# Minibinder variants against a bacterial sulfotransferase family protein

The target was a sulfotransferase family protein from bacteria.

Target sequence: MKKFHFISGLPRSGSTMLSAILRQNPRFHASVSSPVGAFADTILSQVSAGSEFAPQVDIPKRRKLVQALFEAYYSDIDRPVIFDTNRHWSAKLPALLDLYPDSKMIACVRNVAWVMDSIERLYRANPFEQTRLFSSPAERSTVYTRVEALGQRNRLVGLGWSSLKEAFYSEEGKSLLVIDYDILSQRPAEVMPLVYQFLGEEPFAHDFNNLEFDTPEYDDGLGVKGLHKVRKEVSFQARRTVLPPDLFDQYSRLSFWHNTSASSANVIMIRQDGDAPMDGATPMPGPTAPPEL

Starting minibinder sequence: MATRFLDFSRERKRAFLQLFIGNPDIDDPDSLRRVANYTVEARRRGDLLEIVVDFGDGTGLEMVVNMNLPDDQAAALLAN

Structure prediction before any mutation:
């Protein structure tokens, strides 16, 4: 039987880099987002209360159908440990643990202003292509309307943020590990042993200078070239933001995972010399802002 | 209270190396070279273990873990 773990978190926050590191282990399978969650939702919508099939398919059978979906989808993978990636998993942590009680979830996070900066750079790199990121010309009009659209609770960034926040404060938080992009990209050799301890897996010697992970056909199909492309080596480079200062400041205040006092989640984050205590402080942007995409 | 890795007890060195390197061998020269400049503070907060590591180069790591660690490893990491 395959062992399942889940990867979620914010977009542009290192989940693809983490998957590229993990897949170096010959026991692990990790890739881009899978459709399994969407398939599960479709199945469950057909048997939920108010449907004509709800009386015929009790809760134990619904569990078996969803588990069979995971097993069938990954039946062609010979690796014993599967990391299923989906930004929607965070809101489903209790359900995933009901299906797979021994599973863990890893959520990759980043200062939300840098998440928005990263997506804006991708948008600007393709100025004459319409992407699935925005649903109207009005949303695409300015950097302000683009960032606001992405930040809505049902959109790419806002949904990931609110879903993770729900999991972070949940009773199931003990099965969640939140990893800050800054520490993963700057000190992967110090982060990965902690990941292995959290997963309960035998340590593996990773090569952080030889990542092989690129899904151009998948990214082109989504209309965002380079969305899941990772650099060959794990690195961190400072850069200037492309966001206006007021937007950057607004979205820099959303790192709820910096305050762990009300959460049972596992957290790994970077500290800098002269950092304030963990609660309430987020570094302001400057010439040392991360340059990476 | 923050303590330099080099000043740890033998048991605390083993626990730290197991957690942060994945190799508890306190005589391994590659592991020791990696952590020689580290300063560590660990404390318990309810069911959670908070660990702050200063790498000695102006950067560091902060982690919060639930108490899934073996009791003896957690106790060693908290050692006075």

All structures and binding effects described here were computed, not measured.

## 1. L61→I

L61→I was predicted to bind about as well as the starting design, which remained the incumbent. In this binder loop, leucine lay against target I183. Isoleucine kept that contact and also reached target I268. Both side chains are hydrophobic and equal in size, so moving the branch point probably changed little for these nonpolar neighbors.

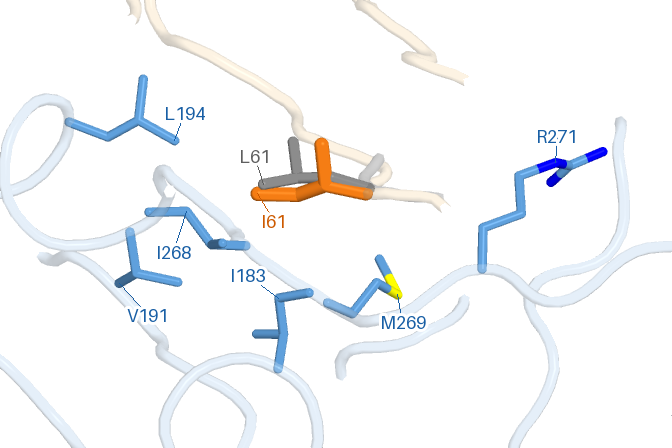
L61→I near target I183, V191, L194 and I268, with the old side chain in gray, the new one in orange and target residues in blue. Each close-up shows one of several predicted models, with close polar atoms joined by dashes; a bond that most other predictions lack is treated as absent in the text.

## 2. E50→M

E50→M left predicted binding essentially unchanged and was not kept. The glutamate, on the binder's second strand, only grazed target T260, whereas methionine rested against target D279. A nonpolar side chain has little to offer a carboxylate, which may be why the new contact brought no benefit.

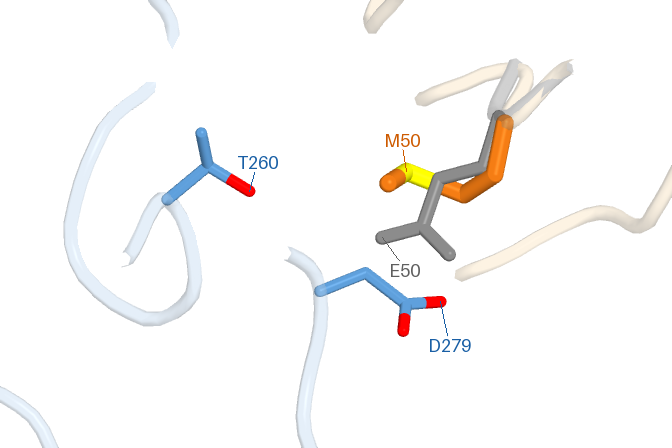
E50→M with target T260 and D279.

## 3. T59→S

With T59→S, the variant was neither a better nor a poorer predicted binder, and the incumbent stood. This loop threonine brushed target R187, R271 and Q272, and serine still brushed the arginines. The substitution kept the hydroxyl and removed only a methyl group, apparently a minor loss where contact was already so light.

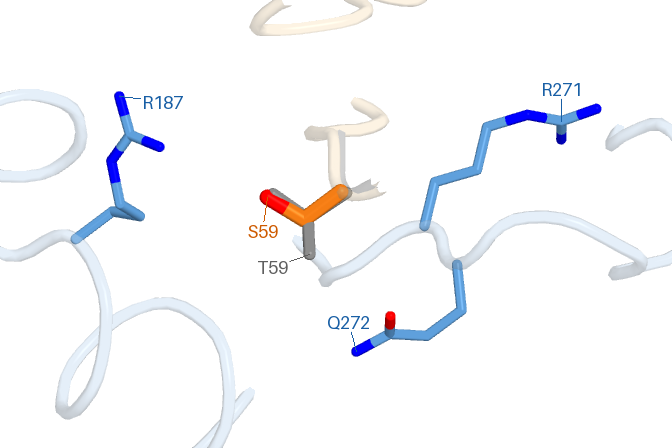
T59→S with target R187, R271 and Q272.

## 4. V52→T

V52→T was predicted to bind on a par with the incumbent and was set aside. Valine on the second strand leaned against target R271, as did threonine, while binder M63 picked up a contact with target I268. Threonine has nearly the shape of valine, and its hydroxyl seemed to be neither useful nor costly beside the arginine.

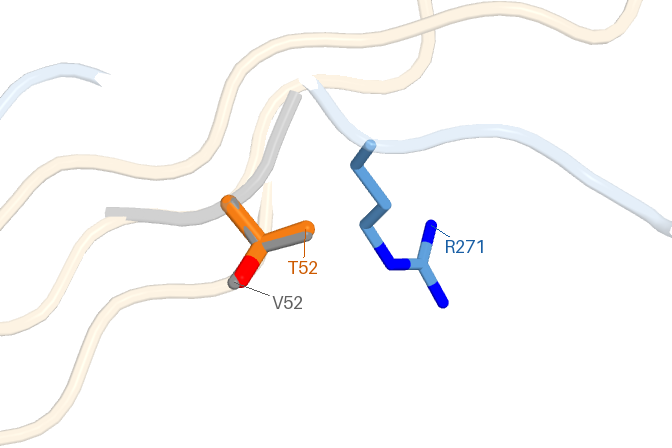
V52→T beside target R271.

## 5. L48→K

L48→K was predicted to bind better and became the incumbent. Leucine on the second strand had rested against S264 in a target loop. Lysine instead hydrogen-bonded to the backbone of target T260 and S263. Elsewhere, binder V65 gained contact with target N266, and binder N66 stopped leaning on target K174.

The gain plausibly came from a better match to this polar loop. Backbone carbonyls accept hydrogen bonds, which leucine's side chain cannot donate but lysine's long, flexible, amine-tipped one can.

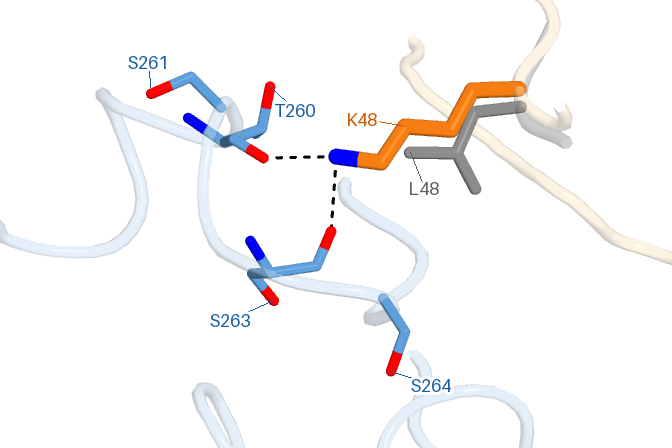
L48→K with target T260, S261, S263 and S264.

## 6. N66→Y

Added to K48, N66→Y gave a better predicted binder and was carried forward. Asparagine on the third strand had made a backbone hydrogen bond to target N266. Tyrosine lay against target T260, V267 and M269 and paired its backbone with V267. Its broad ring probably covered this largely nonpolar patch better than a small amide could.

The binder also settled into a different position. Its G58 and G60 lost their backbone bonds to target D273 and R271, respectively, and its E62 now paired with R271, suggesting that the paired strands had slid along each other. Binder K48 gained contact with target S264 and binder L61 with target I270, while binder R34 lost a salt bridge to target E190. The improvement may therefore have reflected the whole rearrangement as well as the ring itself.

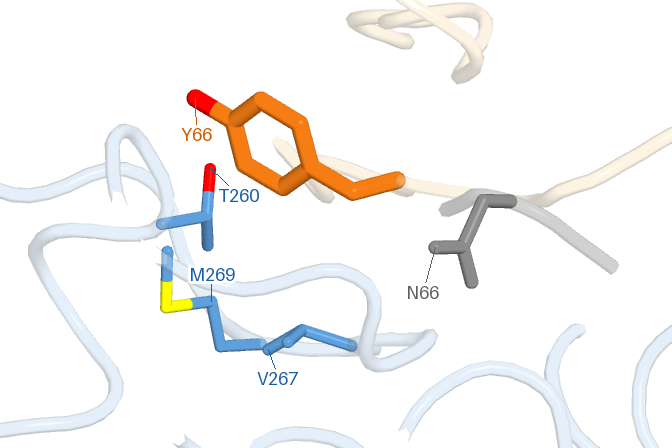
N66→Y with target T260, V267 and M269, the old binder superimposed on the new pose.

## 7. Y38→L

Y38→L made no appreciable difference to predicted binding, so the K48/Y66 design remained the incumbent. The loop tyrosine had hydrogen-bonded to target E190, whereas leucine made no lasting contact with the target. Binder F55 and V65 gained contacts with target I183 and I268, respectively. Either the hydrogen bond was worth little or the added packing made up for it.

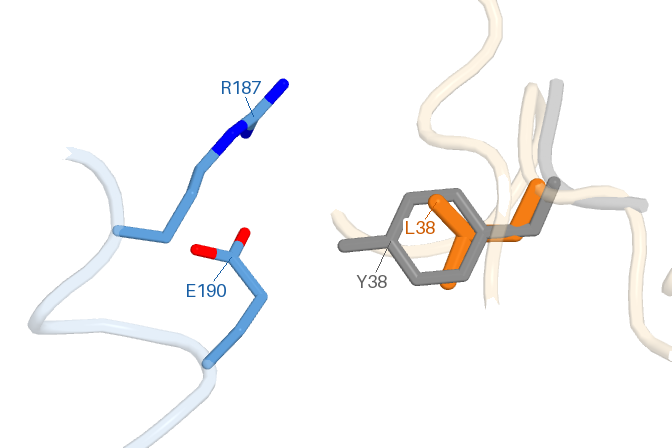
Y38→L near target R187 and E190.

## 8. F20→M

The F20→M variant was predicted to bind much as the incumbent did and was not adopted. Phenylalanine in the binder's first helix sat against target L194. Methionine preserved that contact and extended to target E190. A flexible hydrophobic chain thus appeared to cover the leucine as adequately as an aromatic ring.

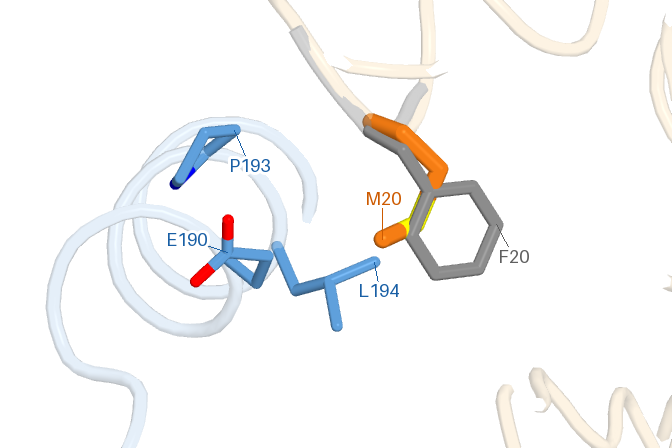
F20→M with target E190, P193 and L194.

## 9. M67→L

M67→L was an equally good predicted binder, and methionine was retained. From the third strand, methionine nestled against L194, Q197 and F198 of a target helix. The shorter, branched leucine only skimmed target L194 and N266, while binder V65 gained contact with target I268. The thinner packing at position 67 might have been expected to cost something, and the contacts did not clearly explain why it did not.

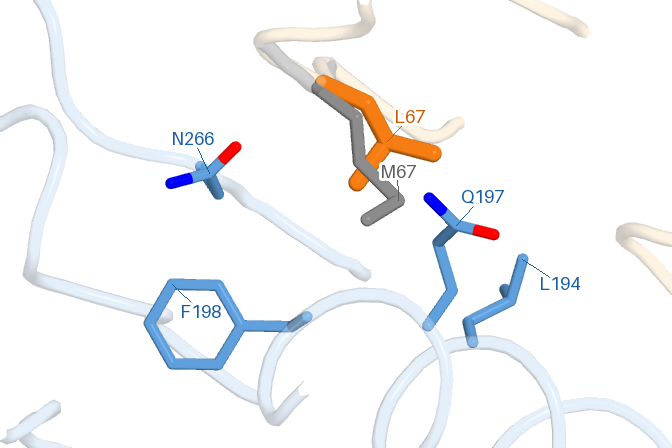
M67→L with target L194, Q197, F198 and N266.

## 10. V65→L

Predicted binding held level with V65→L, and the substitution was dropped. Both valine and leucine at this third-strand position touched target L194. The extra carbon found no new partner, suggesting that valine already supplied the hydrophobic contact available here.

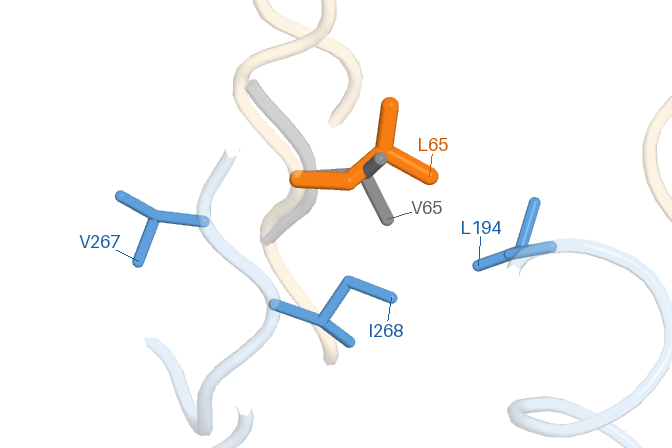
V65→L with target L194, V267 and I268.

## 11. L61→M

L61→M was predicted to bind no better and no worse than the incumbent, which stayed in place. Loop residue L61 had contacted target I270 since the rearrangement. Methionine kept that contact and added target Q186, and binder F55 reached target I183. As with isoleucine earlier, one medium-sized hydrophobic side chain seemed able to stand in for another.

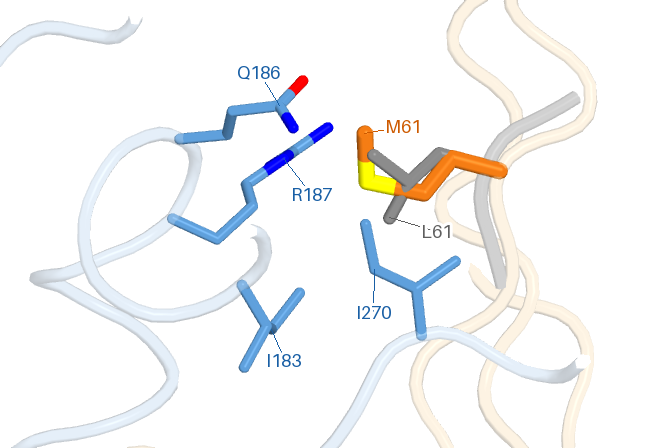
L61→M with target I183, Q186, R187 and I270.

## 12. V64→A

V64→A yielded a comparable predicted binder and was not carried forward. Valine on the third strand paired its backbone with target M269 and set its side chain against M269 and target R271. Alanine lost the side-chain contact with M269 but kept the backbone bond and the contact with R271. Strand pairing, which uses main-chain atoms, may have mattered more here than side-chain bulk.

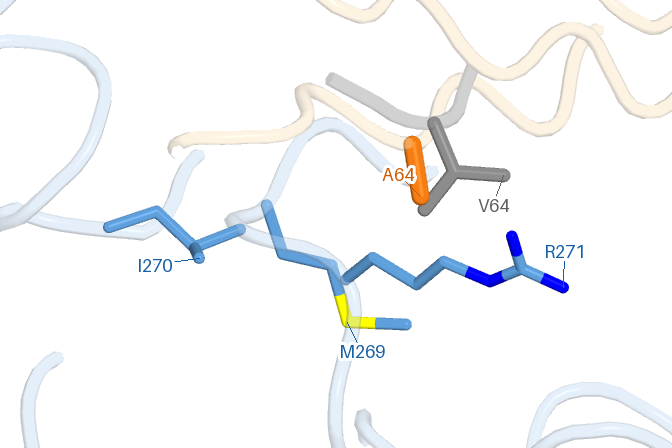
V64→A with target M269, I270 and R271.

## 13. F55→Q

For F55→Q, predicted binding was again similar, and the incumbent was unchanged. The loop phenylalanine lay against target R187 and E190. Glutamine, whose amide can both donate and accept, hydrogen-bonded to both and still rested against E190. Binder T59 also gained a hydrogen bond to R187, and binder L61 touched target Q186 and R187. The new polar bonds perhaps only repaid the loss of the ring and the cost of displacing water from charged groups.

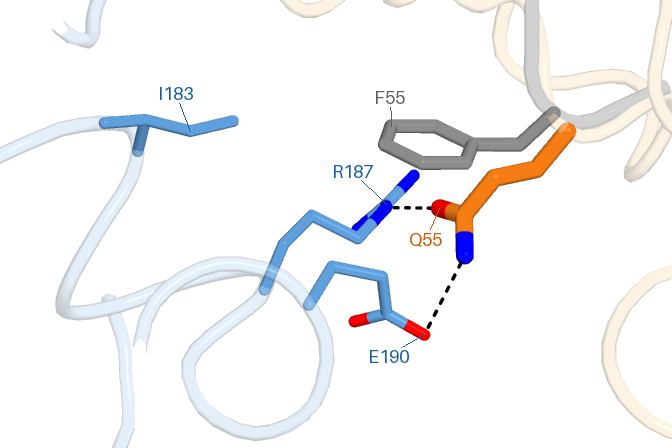
F55→Q with target I183, R187 and E190.

## 14. L69→M

L69→M was predicted to bind about equally well and did not replace the incumbent. Leucine, in the loop after the third strand, touched target Q197, whereas methionine had no persistent target partner. Binder D47 gained a salt bridge to target K174, while binder F20 lost contact with target L194 and binder R34 lost its bond to the backbone of target A189. These changes may have balanced out, and the contact between position 69 and Q197 appeared dispensable.

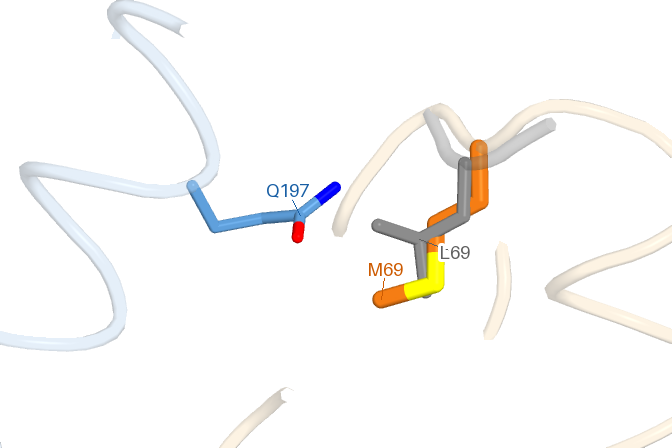
L69→M near target Q197.

## 15. R34→K

Predicted binding hardly moved with R34→K, and arginine stayed. From the binder's second helix, arginine had hydrogen-bonded to the backbone of target A189. Lysine kept the positive charge but, with its shorter reach and no guanidinium group, formed no stable target contact. That hydrogen bond therefore seemed to contribute little.

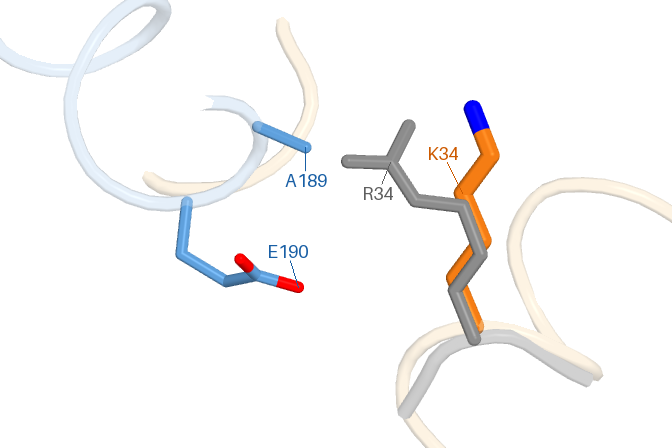
R34→K near target A189 and E190.

## 16. L69→S

L69→S was predicted to bind far worse and was discarded. Serine lost leucine's contact with target Q197, and the binder moved on the target. Binder K48 lost its contact with target S264 and its bond to the backbone of target A265, and binder L61 left target I270. New hydrogen bonds, from the binder's Q18 backbone to target Q197, its K48 to the target T260 backbone and its T59 to target R187, did not compensate.

Losing Q197 was unlikely to be the whole cause, because methionine had lost it too without penalty. Leucine and methionine are both sizable and hydrophobic, while serine is small and polar. Nonpolar bulk here may have supported the binder's own structure next to the pairing strand, though the contacts did not establish this.

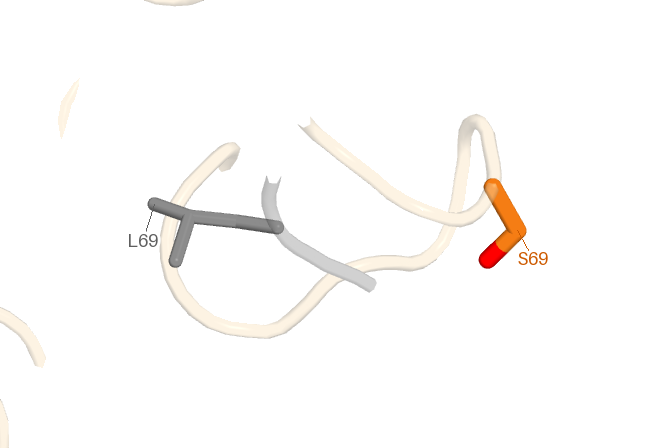
L69→S, with the old binder superimposed on the new pose and no target residue near enough to be shown.

## Final design and target preferences

The best design was L48→K + N66→Y. It was predicted to bind far better than the starting design, and its interface was modelled with confidence.

Final sequence: MATRFLDFSRERKRAFLQLFIGNPDIDDPDSLRRVANYTVEARRRGDKLEIVVDFGDGTGLEMVVYMNLPDDQAAALLAN

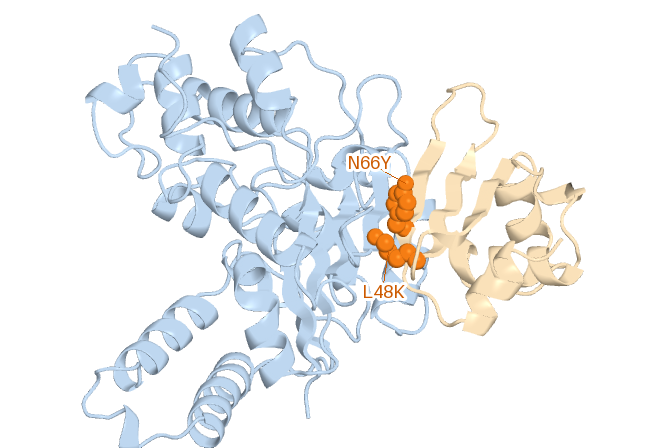
The whole final complex, with the target in pale blue, the binder in pale orange and the substituted side chains K48 and Y66 as orange spheres.

The predictions favored a binder that paired its third strand with the target's strand, with binder E62, V64 and Y66 bonded to the backbone of target R271, M269 and V267, respectively. Tyrosine was preferred to asparagine at binder position 66, over target T260, V267 and M269. At position 48, lysine, able to donate hydrogen bonds to the target's backbone around S263 to A265, was preferred to leucine.

Binder L19, F20, M63, V65 and M67 formed a hydrophobic cover over target L194, and binder L61 met target I270. The conservative hydrophobic substitutions tried at positions 20, 61, 65 and 67 were tolerated without predicted gain. Binder D57 and E62 formed salt bridges with target R187 and R271, respectively, although neither position was varied.

Hydrogen bonds around target A189, R187 and E190 offered little leverage, since adding or removing them through binder positions 34, 38 and 55 left predicted binding similar. The change to avoid was a small polar residue such as serine at binder position 69, where the predictions favored the hydrophobic bulk of leucine or methionine.